User: The target is a PAS domain-containing protein: MTSTIDSVQQEDQVILLDSVPHPAADAAEPFIVASDRRVILAYPIAEADFERFGPFDPDDDPFCTVLFPDAAFHRLGPPGDVDLEIHPLAMQGLLGYRAHEVVNSSLAAEIATVGSAVPSLRHFVITFQDSTFECVASDYTVVGVYGAGEIASREAFALVR
The starting minibinder is: GARLLSEEELAEIAAEAVSKIVLSDGVTYYFLEDEETGNYYVYAVFMEDGEYYYNFFYVKNNDDDSDEFFELMMSGELDN

Modelled complex:
Amino acid sequence: MTSTIDSVQQEDQVILLDSVPHPAADAAEPFIVASDRRVILAYPIAEADFERFGPFDPDDDPFCTVLFPDAAFHRLGPPGDVDLEIHPLAMQGLLGYRAHEVVNSSLAAEIATVGSAVPSLRHFVITFQDSTFECVASDYTVVGVYGAGEIASREAFALVR
Amino acid sequence: GARLLSEEELAEIAAEAVSKIVLSDGVTYYFLEDEETGNYYVYAVFMEDGEYYYNFFYVKNNDDDSDEFFELMMSGELDN
Repeated sequence: MTSTIDSVQQEDQVILLDSVPHPAADAAEPFIVASDRRVILAYPIAEADFERFGPFDPDDDPFCTVLFPDAAFHRLGPPGDVDLEIHPLAMQGLLGYRAHEVVNSSLAAEIATVGSAVPSLRHFVITFQDSTFECVASDYTVVGVYGAGEIASREAFALVR
Repeated sequence: GARLLSEEELAEIAAEAVSKIVLSDGVTYYFLEDEETGNYYVYAVFMEDGEYYYNFFYVKNNDDDSDEFFELMMSGELDN
């Protein structure tokens, strides 16, 4: 029933997660490291955040990792930034290159009714240049910010197990 | 080179994998554990012209070999 996932209810409310590093606009692409119940999203962070999560030099390419425990749903794919207005939640306040939570999420509610044992599922959306990440999980945690993507990938691989 | 992968074979790989890494270029790396050694059978799956293909790697689970594999995977420089 993919059409029901695409619909936006008026009660869906998008808020910004300011504690999550901003995605870089022109750096290496985001990636997912996943196991049965854990999803980790990794992505390069914006230079404006190098001091907040650093220190990092301008020549560094730091990646953050965000852990989503008890994940019941995840995807990484369209839309990208030029087509963000096509996303069902765009009218609710999605911004480019930002992390969001969807309060009163119709998607999270639907997933909870079809058999998730996890109470209090939450819905997260993170927007990138060529893609959008979505996840329904119990929580999120910024686990670390690392000086290179290969370091982030190895740390994420160890954590997801 | 890359081998053609049926949807049934992909489903079996995905079901047996202990973890996966999904890169933004569309390649998914499925890691299957060699339980005798702790090393990994790795299937790098991608789609081209509507068909699935894969490359295969055997990755030893120690710091040096794992670091090299992740570095090459992230840079797009893996050879098979």

Reply: All structures and binding outcomes here are predicted from modelled interfaces, not measured.

User: Binder Tyr40, in strand 3, lies against target Phe157 and hydrogen-bonds to Arg161. Is Y40D an upgrade or a downgrade for binding?

Reply: A large predicted downgrade, so the starting design remains the incumbent, the best so far. The mutant has no reliable bound arrangement. Aspartate could attract arginine, but is probably too short and polar to replace a ring against Phe157.

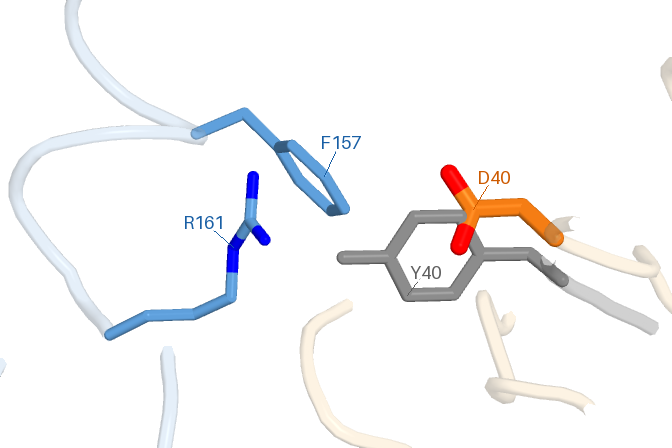
Y40D is overlaid on the incumbent's pose, with the old side chain gray, the new one orange, and target Phe157 and Arg161 blue. The close-ups each come from a single predicted structure, whose polar contacts are dashed; only those that persist from model to model count as bonds in the text.

User: Binder Leu23, in strand 1, touches target Phe31. Rate L23F as positive, negative or null for affinity.

Reply: Positive in the predictions, and this mutant becomes the incumbent. Phe23 still meets target Phe31, plausibly offering it a broader, aromatic surface. Binder Ser24 and Met74 also reach target Leu76 and Gly149, respectively, and binder Glu71 no longer sits near the like-charged target Glu150.

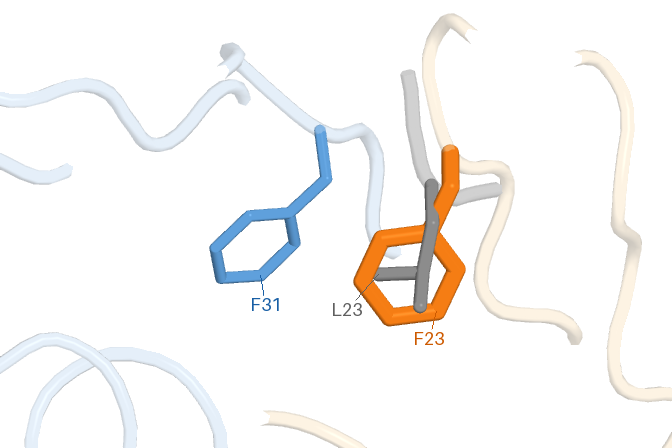
L23F is shown with target Phe31.

User: Binder Glu33, in strand 2, forms a salt bridge with target Arg161, while Tyr40 touches both that arginine and Phe157. Is E33V with Y40Q likely to hurt the interaction?

Reply: Yes, it is predicted to hurt badly. No dependable pose emerges. Valine cannot form the salt bridge and glutamine lacks the ring, so either replacement could be responsible.

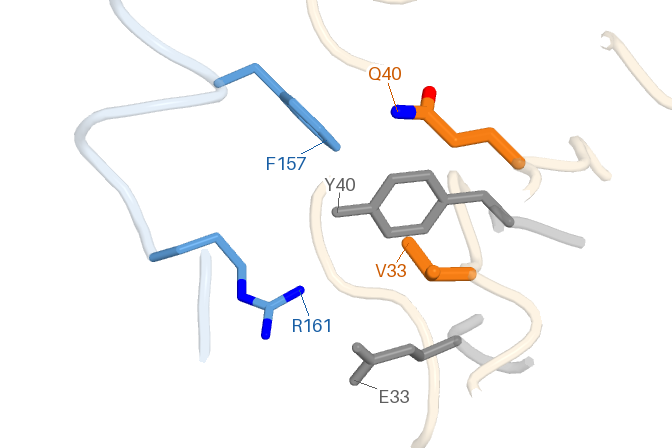
E33V and Y40Q are overlaid on the incumbent's pose beside target Phe157 and Arg161.

User: Binder Val18, in strand 1, touches target Arg161, and Met74, in the binder's helix 2, meets target Phe31, Gly149, Glu150 and Ser153. Were the binder to carry V18R and M74F, how would it fare?

Reply: Worse than the incumbent, by prediction. Arg18 only grazes target Ser35, Phe74 keeps just target Phe31 and Glu150, and binder Glu71 again approaches Glu150. Arginine may be unwelcome near Arg161, and a rigid ring may fit less well than flexible methionine, but the effects cannot be separated.

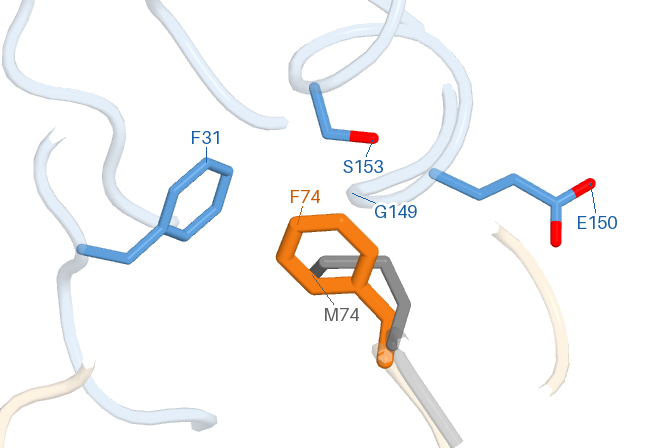
M74F is shown with target Phe31, Gly149, Glu150 and Ser153.

User: Binder Ile21, in strand 1, rests against target Val33. Could I21M weaken the interaction?

Reply: Yes, predicted binding is far weaker, and the mutant cannot be placed with confidence. Both residues are hydrophobic, so shape may matter: branched isoleucine favors a strand, and its neighbors on both sides hydrogen-bond to the target's backbone.

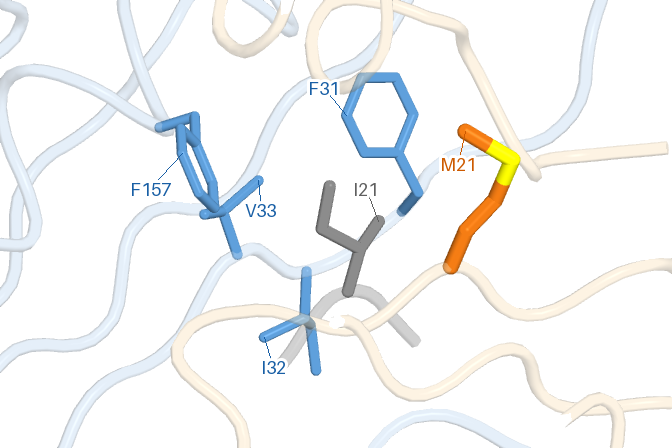
I21M is overlaid on the incumbent's pose among target Phe31, Ile32, Val33 and Phe157.

User: Next along that strand, Val22 touches target Ile32 and shares a backbone hydrogen bond with it. Is V22F an upgrade or a downgrade?

Reply: A steep predicted downgrade, with no trustworthy pose. Phenylalanine can make the same backbone bond, but its bulk may keep the two strands from pairing.

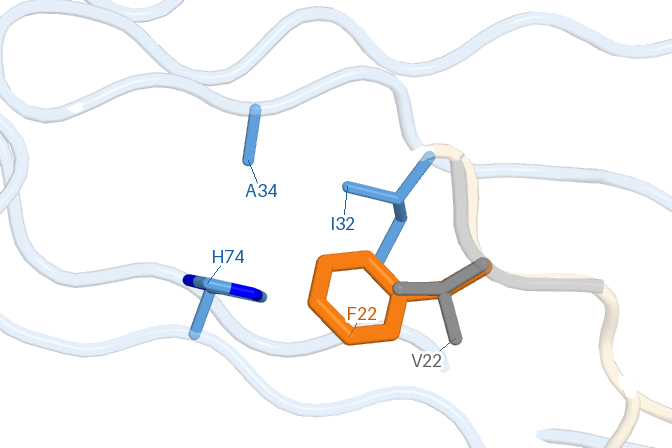
V22F is shown with target Ile32, Ala34 and His74.

User: Binder Ser66, in helix 2, only brushes target Arg154. Is S66L positive, negative or null for affinity?

Reply: Strongly positive in the predictions, so S66L joins L23F in the incumbent. Leu66 settles against Arg154, which also gains a salt bridge with binder Asp63. Leucine probably covers the arginine's hydrocarbon stem and helps position its charged tip.

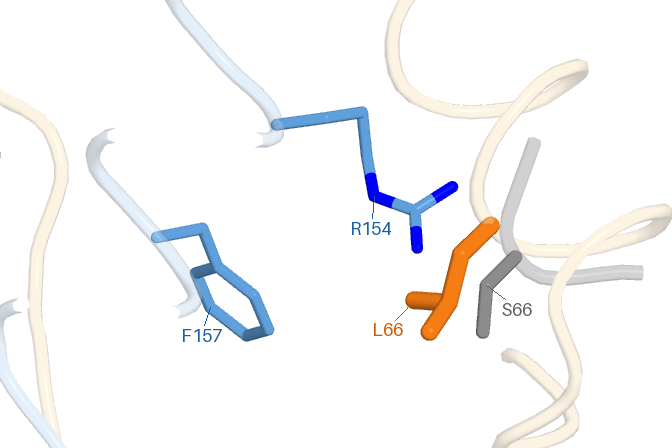
S66L is shown with target Arg154 and Phe157.

User: In the same helix, Phe70 lies against target Ser153, Arg154 and Phe157. Is F70L likely to hurt?

Reply: No, predicted binding stays about the same, and the incumbent keeps Phe70. Leu70 retains Arg154 and Phe157. Binder Leu66 shifts from target Arg154 to Phe157, and binder Asp63 switches its salt bridge to Arg161. Leucine seems to supply enough hydrophobic surface without a ring.

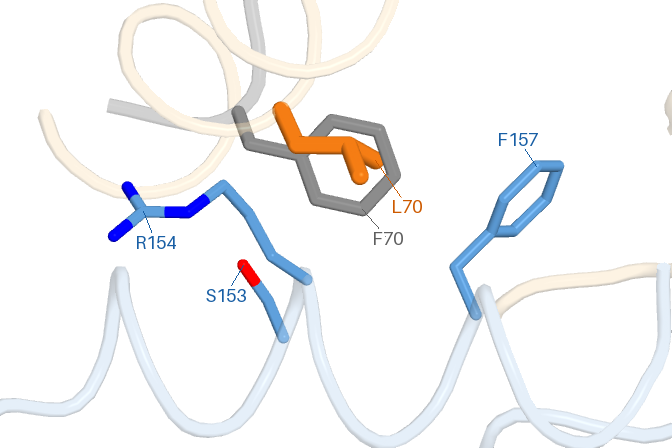
F70L is shown with target Ser153, Arg154 and Phe157.

User: Starting from those same Phe70 contacts, how would the binder fare with F70Y?

Reply: It is expected to fare far worse than the incumbent. Tyr70 keeps only Phe157. Despite some new contacts around strand 1, binder Tyr40 loses Phe157, while target Arg154 loses the Asp63 salt bridge and the Leu66 contact. The added hydroxyl probably fits poorly here and displaces the helix.

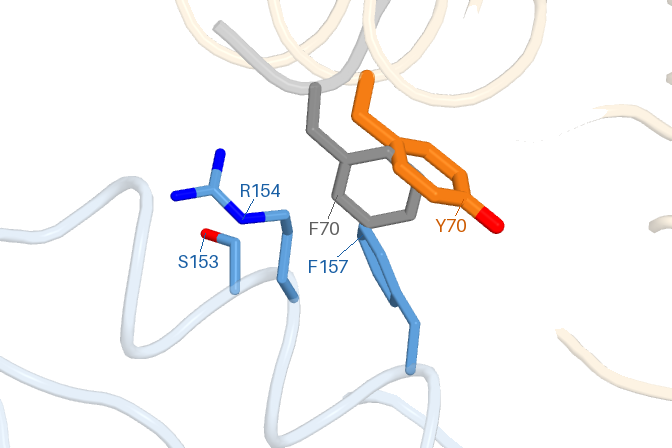
F70Y is shown with target Ser153, Arg154 and Phe157.

User: Binder Asp63, also in helix 2, makes a backbone hydrogen bond and a salt bridge to target Arg154. Could D63W weaken the interaction?

Reply: Yes, severely, according to the predictions, which find no convincing pose. Tryptophan removes the negative charge and adds considerable bulk, either of which could disrupt the fit around Arg154.

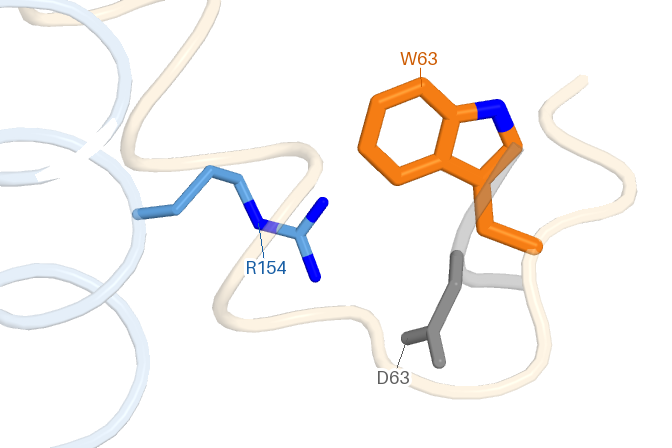
D63W is overlaid on the incumbent's pose beside target Arg154.

User: Binder Phe23 touches target Phe31, and binder Tyr40 engages Phe157 and Arg161. Is F23M with Y40I an upgrade or a downgrade?

Reply: A predicted downgrade. Met23 and Ile40 still meet their respective target rings, but the hydrogen bond to Arg161 disappears. Binder Ser19 gains target Ser35, while binder Glu71 nears Glu150. Neither replacement can be blamed alone, though the retained hydrophobic contact may explain why this mutant suffers less than those with Asp40 or Gln40.

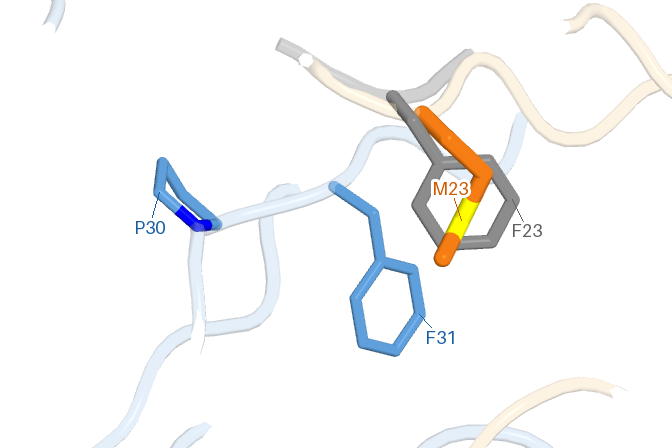
F23M is shown with target Pro30 and Phe31.

User: With binder Phe23 resting on target Phe31, rate F23N as positive, negative or null for affinity.

Reply: Strongly negative, as modelled. Asn23 merely skims target Pro30, Phe31 and Leu76. Contacts also shift along helix 2, where Leu66 loses target Arg154. A small polar amide probably cannot cover target Phe31 as hydrophobic side chains do.

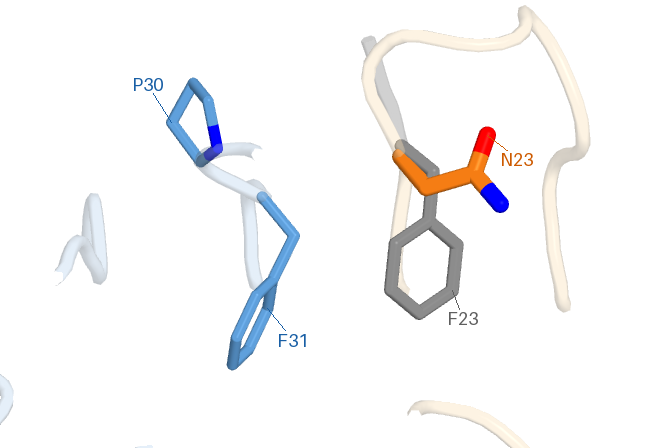
F23N is shown with target Pro30 and Phe31.

User: Binder Ser19, in strand 1, lightly touches target Ala34, Ser35, Phe157 and Val160. Asp25, in the following loop, scarcely reaches target Glu29. Is S19V with D25S likely to hurt?

Reply: No, it is predicted to help, and both replacements enter the incumbent. Val19 nestles against target Phe157, Val160 and Arg161, while Ser25 and the backbone of binder Ser24 hydrogen-bond to Glu29. Binder Ile21 also gains target Phe31. Valine plausibly fills a hydrophobic patch, and serine trades a repelling charge for a hydrogen-bond donor, but their separate contributions are unknown.

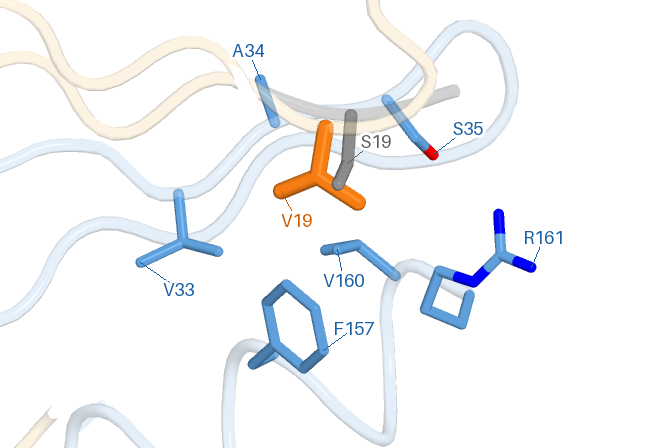
S19V is shown with target Val33, Ala34, Ser35, Phe157, Val160 and Arg161.

User: Binder Lys20, in strand 1, rests on target Ala34 and pairs with its backbone. Binder Phe70 still meets Ser153, Arg154 and Phe157. How would a mutant carrying K20R and F70V fare?

Reply: Far worse than the incumbent, by prediction. Arg20 keeps the backbone bond but loses the packing, and Val70 hardly reaches target Glu150, Ser153 and Arg154. Binder Val18 and Val19 also lose Arg161. Valine may be too short where leucine suffices, although K20R could contribute.

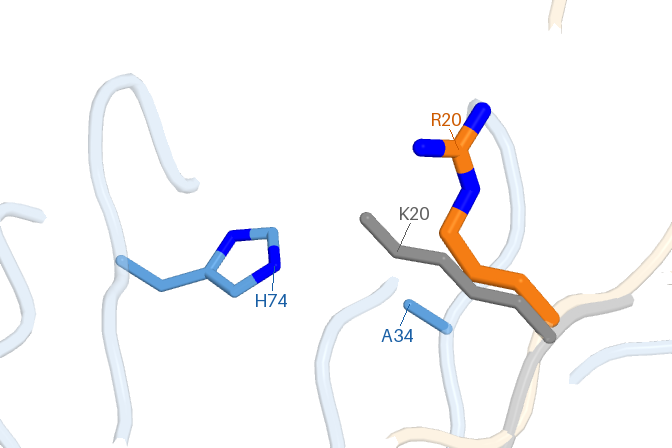
K20R is shown with target Ala34 and His74.

User: The binder's own Phe31, in strand 2, touches target Phe157, and its Glu71, in helix 2, now sits near target Glu150. Could F31T with E71K weaken the interaction?

Reply: Unlikely; predicted binding is similar, and the incumbent stays. Thr31 still touches Phe157, while Lys71 makes only glancing contact with Glu150. Both positions may be tolerant, or the two effects may cancel.

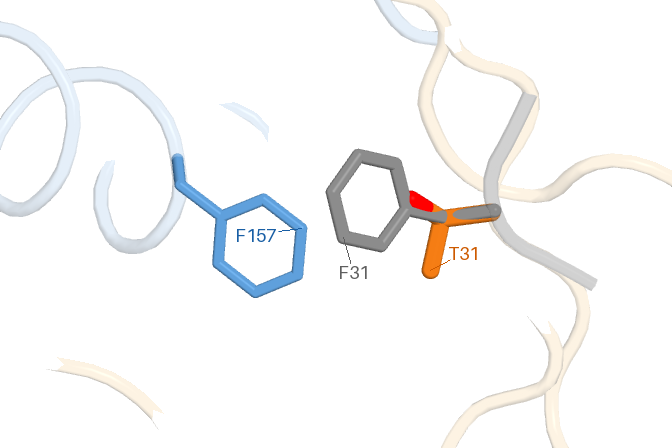
Binder F31T is shown with target Phe157.

User: Which design is best overall?

Reply: The one carrying S19V, L23F, D25S and S66L, which has a confidently modelled interface and is predicted to bind far better than the start: GARLLSEEELAEIAAEAVVKIVFSSGVTYYFLEDEETGNYYVYAVFMEDGEYYYNFFYVKNNDDDLDEFFELMMSGELDN

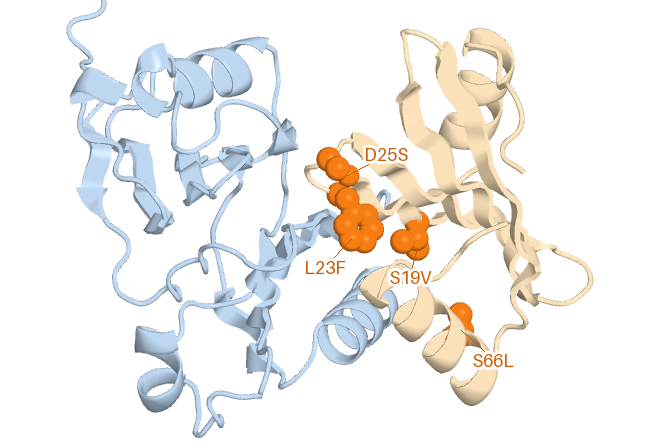
The final complex shows the target in pale blue, the binder in pale orange, and side chains that differ from the start as orange spheres.

User: What does this target want from a binder?

Reply: The predictions favor a binder strand whose Lys20 and Val22 pair with the backbone of target Ala34 and Ile32. They prefer branched hydrophobic side chains at binder positions 21 and 22, and phenylalanine at 23 against target Phe31. Val19 by target Phe157 and Val160, and Ser25 by target Glu29, are favored as a pair.

Along the target's helix, they favor surrounding Arg154 with the binder's hydrophobic Leu66 and acidic Asp63 and Asp67. Target Phe157 suits binder Tyr40 and either phenylalanine or leucine at 70, while binder Glu33 and Tyr40 give Arg161 polar partners. Binder Met74 adds flexible packing near target Phe31.

The predictions argue against methionine at binder position 21, bulky rings at 22 or 63, small polar residues at 23 or 40, and tyrosine at 70. Valine at 70 also looks risky, though it appears only alongside another replacement.